Designing a minibinder against a DUF3168 protein from Turicibacter sanguinis

A binding site built from β-strands and their flanking loops poses a mixed chemical problem. On the DUF3168 domain-containing protein from Turicibacter sanguinis, aromatic and aliphatic side chains lie among carboxylates, amides and arginines. A binder has to cover nonpolar surface while offering partners to the polar groups it takes away from water.

The target sequence is: MSYQSYVTQILSDSRLTALLPNRTVYRLKAVSDVKVPYCTYLFYDESGAFYAEGKELETRHYIQIDINSNTDFTEIENVIRTLAKEQGWKKGAVYEDVDSQTGLLFKCLRFSFDY

The starting design, a helical minibinder of 94 residues, is: NNFSKKQRKNALKELLLIYIGGPVLEALLDRYVKQFLGPEERKLFEEIKKEIKEAKRRYKNGEISKEEKDRESIKILRKYGADDAADELEREAQ

All structures and binding effects described here are computed, and none is measured. The binder meets the target with helix 1, helix 2 and the loop between them. Each mutant is compared with the baseline, the best design so far, which at first is the starting design.

1. Y32A leaves the calculation essentially indifferent. In helix 2, binder Tyr32 lies against target Leu28, Leu42 and Asp66 and hydrogen-bonds to Thr40 and Asp66. Alanine only grazes the two leucines, and the binder's own Leu28 loses its packing as well. The contacts do not explain why so much can go at so little cost. The baseline keeps tyrosine.

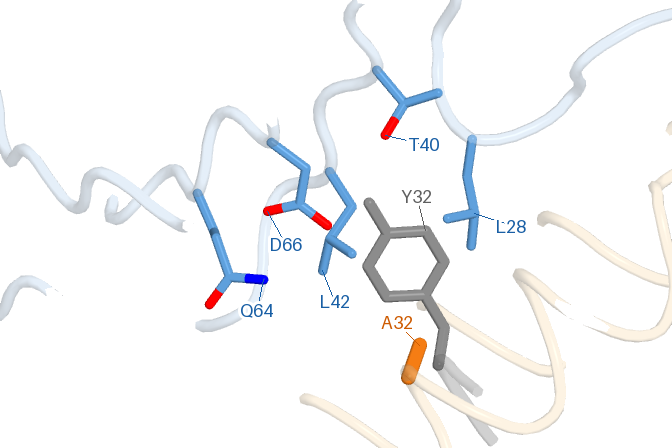
Y32A is shown near target Leu28, Thr40, Leu42 and Asp66, with the old side chain gray, the new one orange and target residues blue. In every panel, a dashed line is a polar contact in that particular model; some don't hold up in repeat predictions, and the text doesn't count them.

2. E14K/R31L/E88T is strongly disfavored by the calculation. Binder Glu14, in helix 1, pairs with target Arg27, while binder Arg31, in helix 2, pairs with target Asp66 and Asp99. Binder Glu88, in helix 5, has no regular partner. The mutant has no reliable bound model. Charge reversal beside an arginine and a hydrocarbon among carboxylates are both plausible causes, but they cannot be separated here.

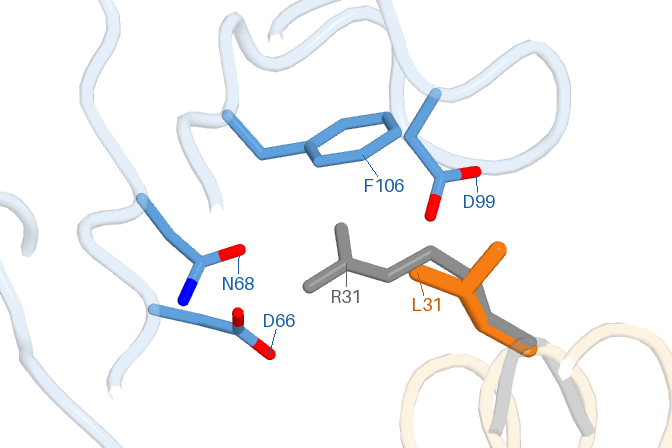
R31L is overlaid on the earlier design's pose, beside target Asp66, Asn68, Asp99 and Phe106.

3. The calculation heavily disfavors E14Y. Besides its salt bridge to target Arg27, binder Glu14 rests against target Leu42 and Phe43. With tyrosine there, the binder cannot be placed with confidence. This lone substitution shows that the position matters, probably because a neutral ring gives up the charge pairing and demands more room.

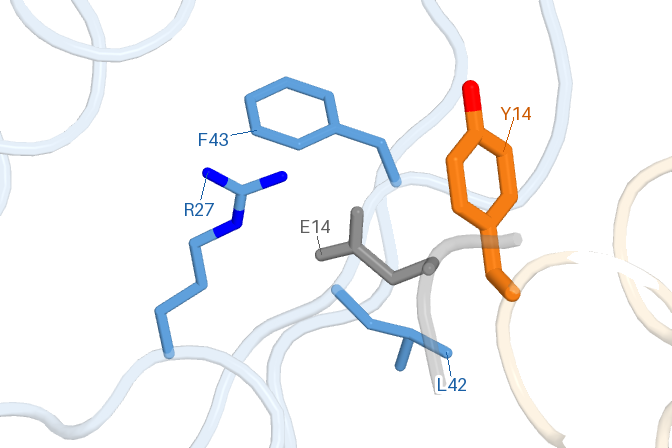
E14Y is shown with target Arg27, Leu42 and Phe43.

4. K6Q/K34V/Q35E is disfavored by a wide margin. In helix 1, binder Lys6 pairs with target Asp45 and hydrogen-bonds to the backbone of Glu46. In helix 2, Lys34 brushes target Gln101, and Gln35 hydrogen-bonds to target Gln64. No dependable complex emerges for the mutant. Removing positive charges while adding a negative one may suit this acid-rich surface poorly.

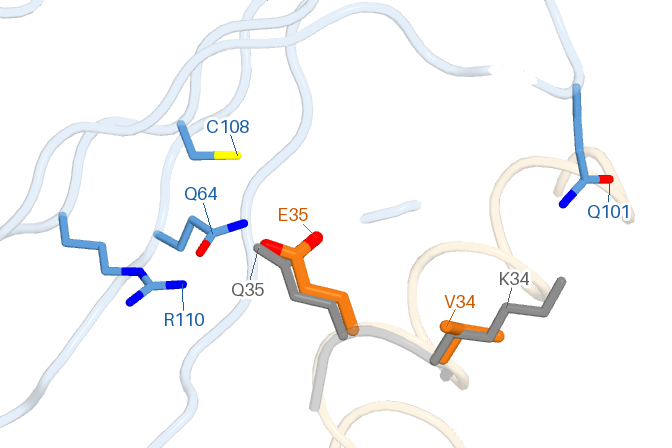
Q35E and K34V are overlaid on the earlier design's pose, near target Gln64, Gln101, Cys108 and Arg110.

5. L25V/Q35N/E88I is disfavored by the calculation. From the binder's loop, Leu25 reaches target Ala30, Val34 and Tyr38, whereas valine reaches only Ala30. Binder Asn35, a methylene shorter than glutamine, loses the bond to target Gln64, and position 88 still has no lasting contact. Binder Glu14 also slips off target Leu42, and binder Leu28 off target Thr40. The cost may be the sum of several small losses.

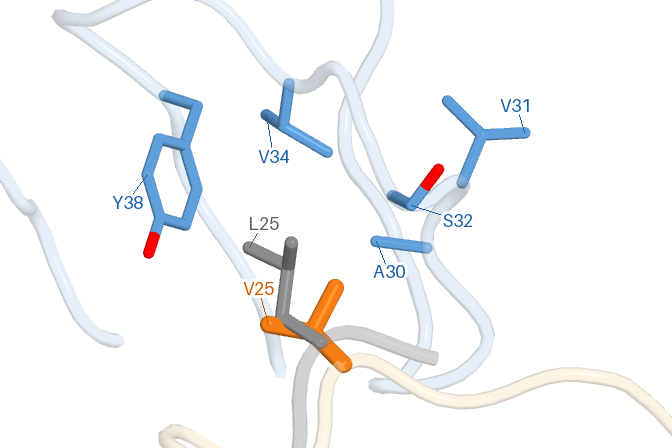
L25V is shown with target Ala30, Val34 and Tyr38.

6. With L28F, the design is sharply disfavored. Binder Leu28, in helix 2, nestles against target Leu28 and Thr40, and the phenylalanine mutant yields no trustworthy binding geometry. Both side chains are hydrophobic, so shape is the likely issue: a broad, rigid ring may not fit where a branched aliphatic chain does.

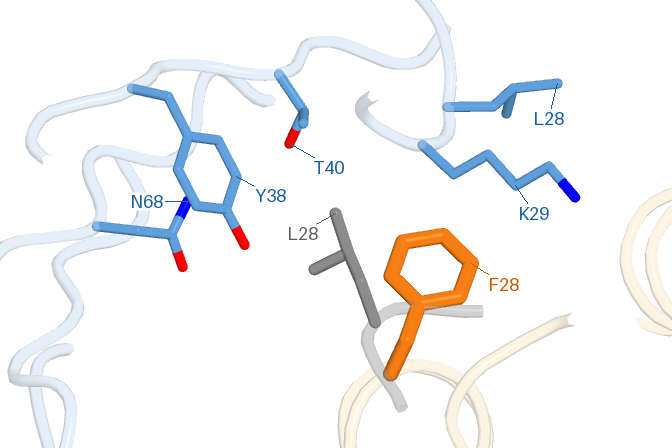
L28F is shown among target Leu28, Tyr38, Thr40 and Asn68.

7. The calculation strongly disfavors R31V. Binder Arg31 bridges target Asp66 and Asp99, hydrogen-bonds to Asn68 and leans on Phe106. The mutant's placement is too uncertain to read contacts from. Short, nonpolar valine presumably leaves this polar patch without any hydrogen-bonding partner, and its β-branching also suits a helix poorly.

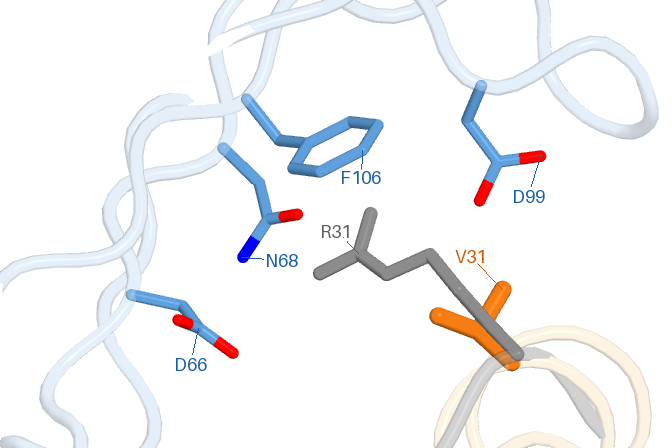
R31V is overlaid on the earlier design's pose, with target Asp66, Asn68, Asp99 and Phe106.

8. F3G/E14P/L25V comes out heavily disfavored. Binder Phe3, in the N-terminal loop, lies against target Tyr44 and Arg110, and glycine has no side chain to offer them. Proline at 14 cannot pair with target Arg27 and may distort helix 1, while valine shortens loop residue 25. No convincing complex is predicted, and any of these changes could contribute.

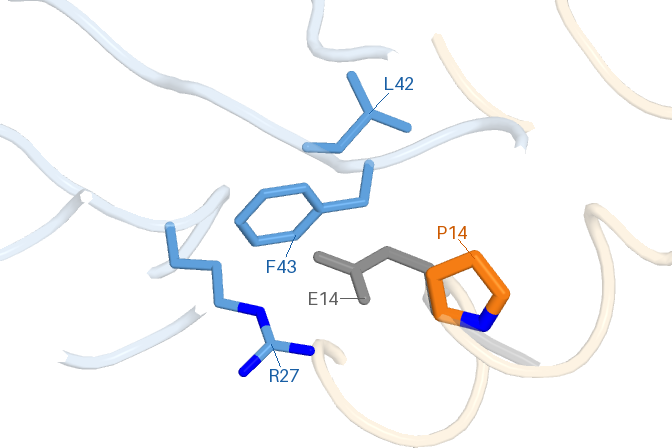
E14P is overlaid on the earlier design's pose, beside target Arg27, Leu42 and Phe43.

9. Q7M/L28Y/F36E is strongly disfavored by the calculation. Binder Gln7, in helix 1, hydrogen-bonds to target Asp45, and binder Phe36, in helix 2, covers target Leu42, Tyr44 and Gln64. The mutant, which has no well-defined bound position, gives up that amide and trades the ring for a charge. Tyrosine at binder position 28 may repeat the trouble seen with phenylalanine, though its share is unknown.

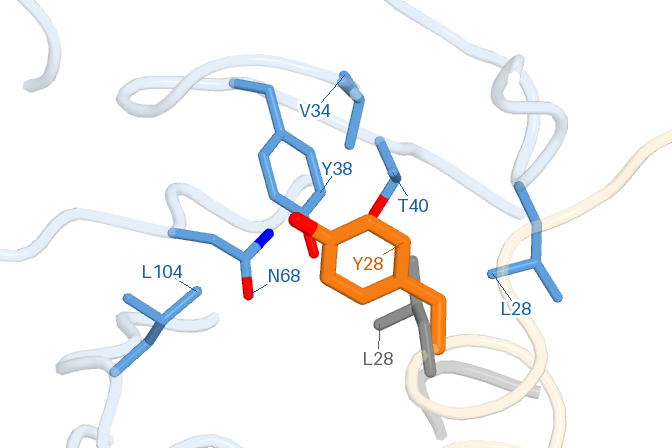
L28Y is overlaid on the earlier design's pose, among target Leu28, Val34, Tyr38 and Thr40.

10. The calculation disfavors P23Y/V24L/L25A. In the binder's loop, Pro23 makes a backbone hydrogen bond with target Ala30; tyrosine loses it and lies against target Lys29 instead. Binder Leu24 meets Ala30 more fully than valine does, but Ala25 hardly reaches the target. Binder Leu28 also loses its packing, and Glu14 leaves target Leu42. The altered loop seems to unsettle the helices on either side.

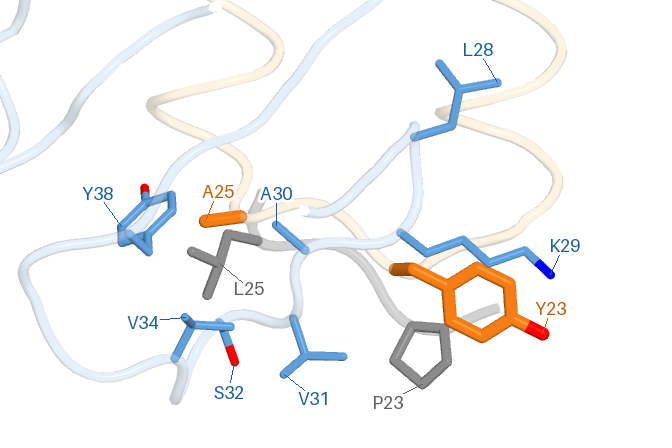
L25A and P23Y are shown with target Lys29, Ala30, Val34 and Tyr38.

11. E88S is favored by the calculation. Neither glutamate nor serine at this helix 5 position holds a steady contact with the target, so the contacts do not explain the gain. An effect on overall charge or on the binder's own fold is possible. Ser88 joins the baseline.

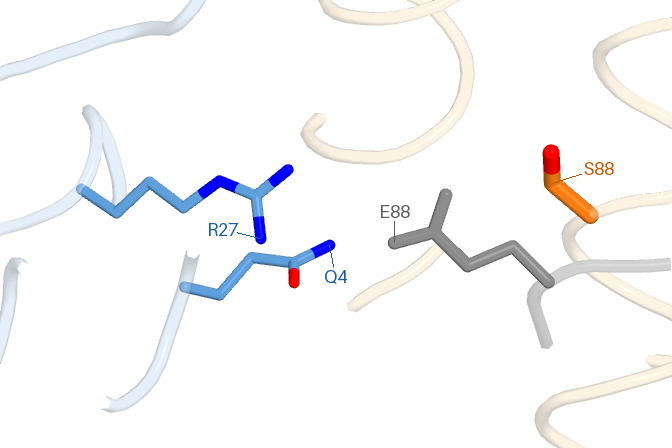
E88S is shown with target Gln4 and Arg27.

12. E14M/R31K/Y32W is sharply disfavored against the new baseline. Methionine cannot form the salt bridge from binder position 14 to target Arg27. Lysine keeps the charge at 31 but lacks arginine's planar array of donors, and tryptophan at 32 adds bulk while removing the hydroxyl near target Thr40 and Asp66. No reliable complex is obtained. The loss of Glu14 is a reasonable suspect, but it is not isolated.

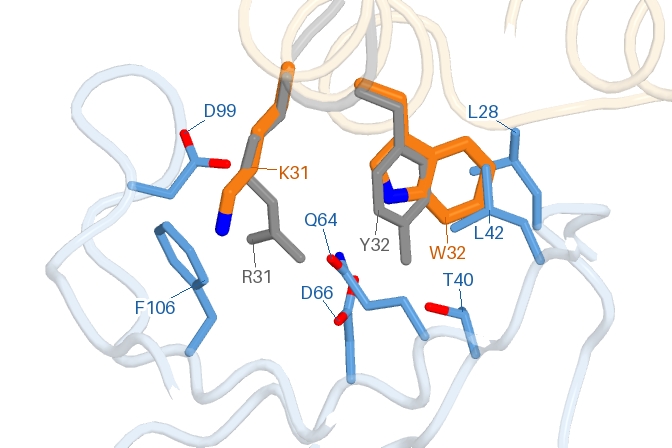
Y32W and R31K are overlaid on the earlier design's pose, near target Thr40, Leu42, Asp66 and Asp99.

13. The calculation disfavors I18L by a large margin. Binder Ile18, in helix 1, touches target Leu28, and leucine touches Arg27 as well. Elsewhere, binder Leu28 exchanges target Thr40 for Tyr38, and the backbone bond between binder Pro23 and target Ala30 disappears. Merely moving a methyl branch apparently shifts how the neighboring loop sits, so an added local contact need not be a gain.

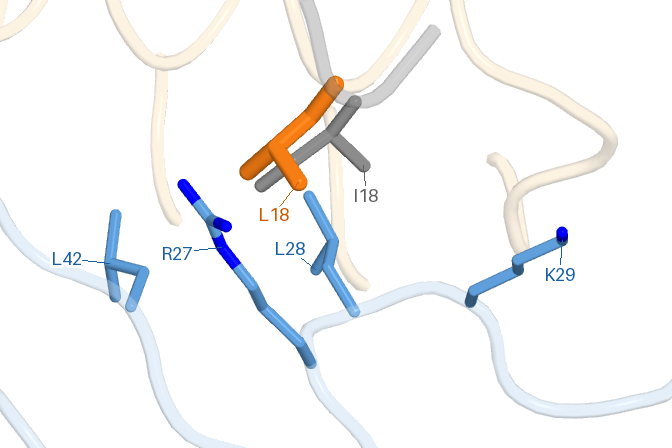
I18L is shown with target Arg27, Leu28, Lys29 and Leu42.

14. With N10F, the design is favored by the calculation. Binder Asn10, in helix 1, touches and hydrogen-bonds to target Asp45. Phenylalanine gives up that bond but lies along the target strand through Phe43, Tyr44, Asp45 and Glu46. The broader coverage probably outweighs both the lost bond and the lost contact between binder Glu14 and target Leu42, especially as binder Lys6 and Gln7 still serve Asp45. Phe10 is carried forward with Ser88.

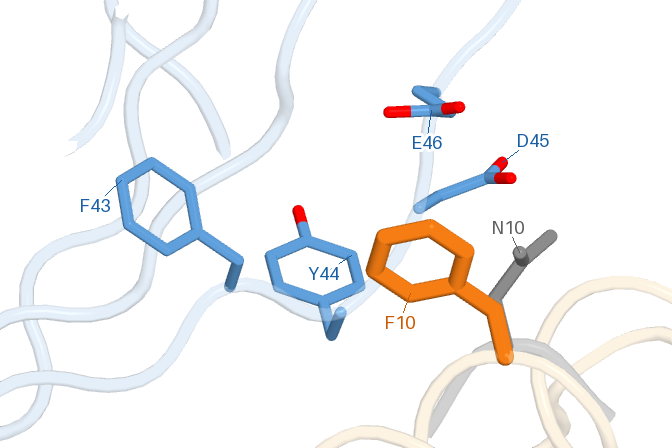
N10F is shown beside target Phe43, Tyr44, Asp45 and Glu46.

15. Q7N/E14W/V24F is heavily disfavored. Asparagine shortens the binder amide that reaches target Asp45, and tryptophan removes the partner of target Arg27. Phenylalanine enlarges a binder loop residue that only skims target Leu28, Lys29 and Ala30. The mutant cannot be positioned with confidence. The result agrees with E14Y, although the other substitutions may contribute.

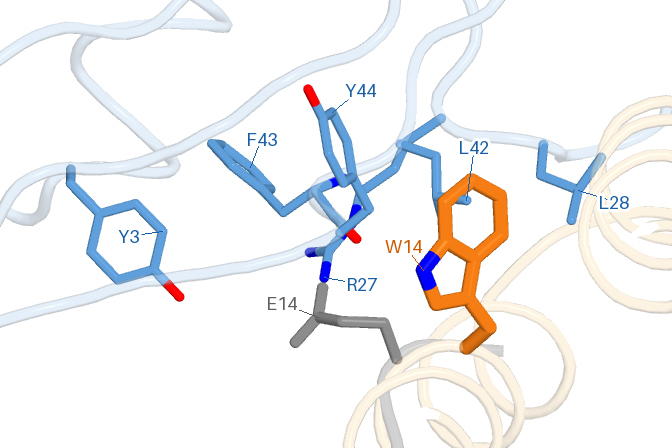
E14W is overlaid on the earlier design's pose, near target Arg27, Leu42, Phe43 and Tyr44.

16. The calculation favors L25N/R31Q/Q35M. Binder residue 25 exchanges packing against target Ala30 and Tyr38 for a backbone-to-backbone hydrogen bond with target Leu28. Binder Gln31 gives up arginine's salt bridges and its contact with target Phe106 but keeps the bond to Asn68. Binder Met35 drops the bond to target Gln64 and takes over Phe106. Elsewhere, binder Gln7 gains target Tyr44, binder Leu28 gains target Tyr38, and binder Tyr32 bonds to the backbone of target Thr40. Closer seating may compensate for the lost charge pairs, but no one substitution can take the credit. All three enter the baseline.

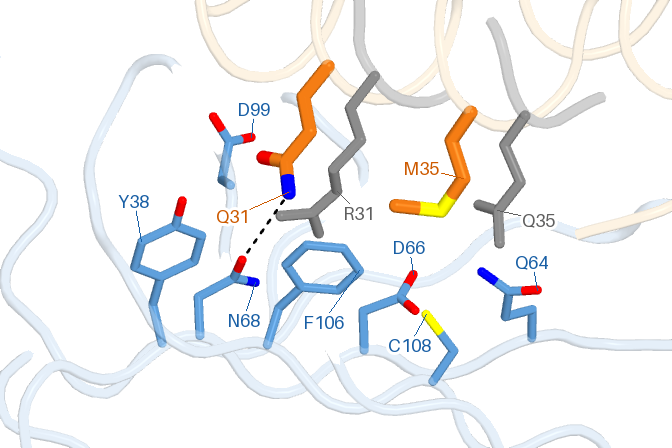
R31Q and Q35M are shown with target Gln64, Asp66, Asn68, Asp99 and Phe106.

The best design overall is N10F/L25N/R31Q/Q35M/E88S, which the calculation strongly favors over the start and models with a confident interface. Its sequence is: NNFSKKQRKFALKELLLIYIGGPVNEALLDQYVKMFLGPEERKLFEEIKKEIKEAKRRYKNGEISKEEKDRESIKILRKYGADDAADSLEREAQ

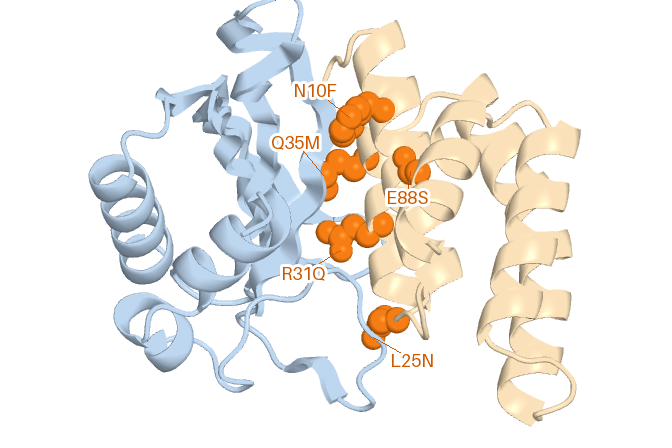
The final complex is shown with the target pale blue, the binder pale orange and the side chains that differ from the start as orange spheres.

Along helix 1, the predictions favor glutamate at binder position 14 opposite target Arg27, isoleucine at 18 against target Leu28, and phenylalanine at 10 along the target strand from Phe43 to Glu46. Binder Lys6 and Gln7 supply polar partners for target Asp45, and binder Phe3 and Phe36 cover target Tyr44, although none of these four is tested alone.

In the loop and helix 2, they favor backbone hydrogen bonds to target Ala30 and Leu28, leucine at binder position 28, and a polar side chain at 31 that reaches target Asn68. That side chain need not be charged, at least when the binder also has Asn25 and has Met35 against target Phe106. Binder Tyr32 is well connected in the model, yet alanine does about as well in the starting design. Serine is preferred to glutamate at 88, for no visible reason at the interface.

The predictions argue against replacing binder Glu14, placing an aromatic ring at 28 or valine at 31, and assuming that leucine can stand in for isoleucine at 18. More tentatively, they discourage making the binding face more acidic or breaking the loop's backbone bond to target Ala30.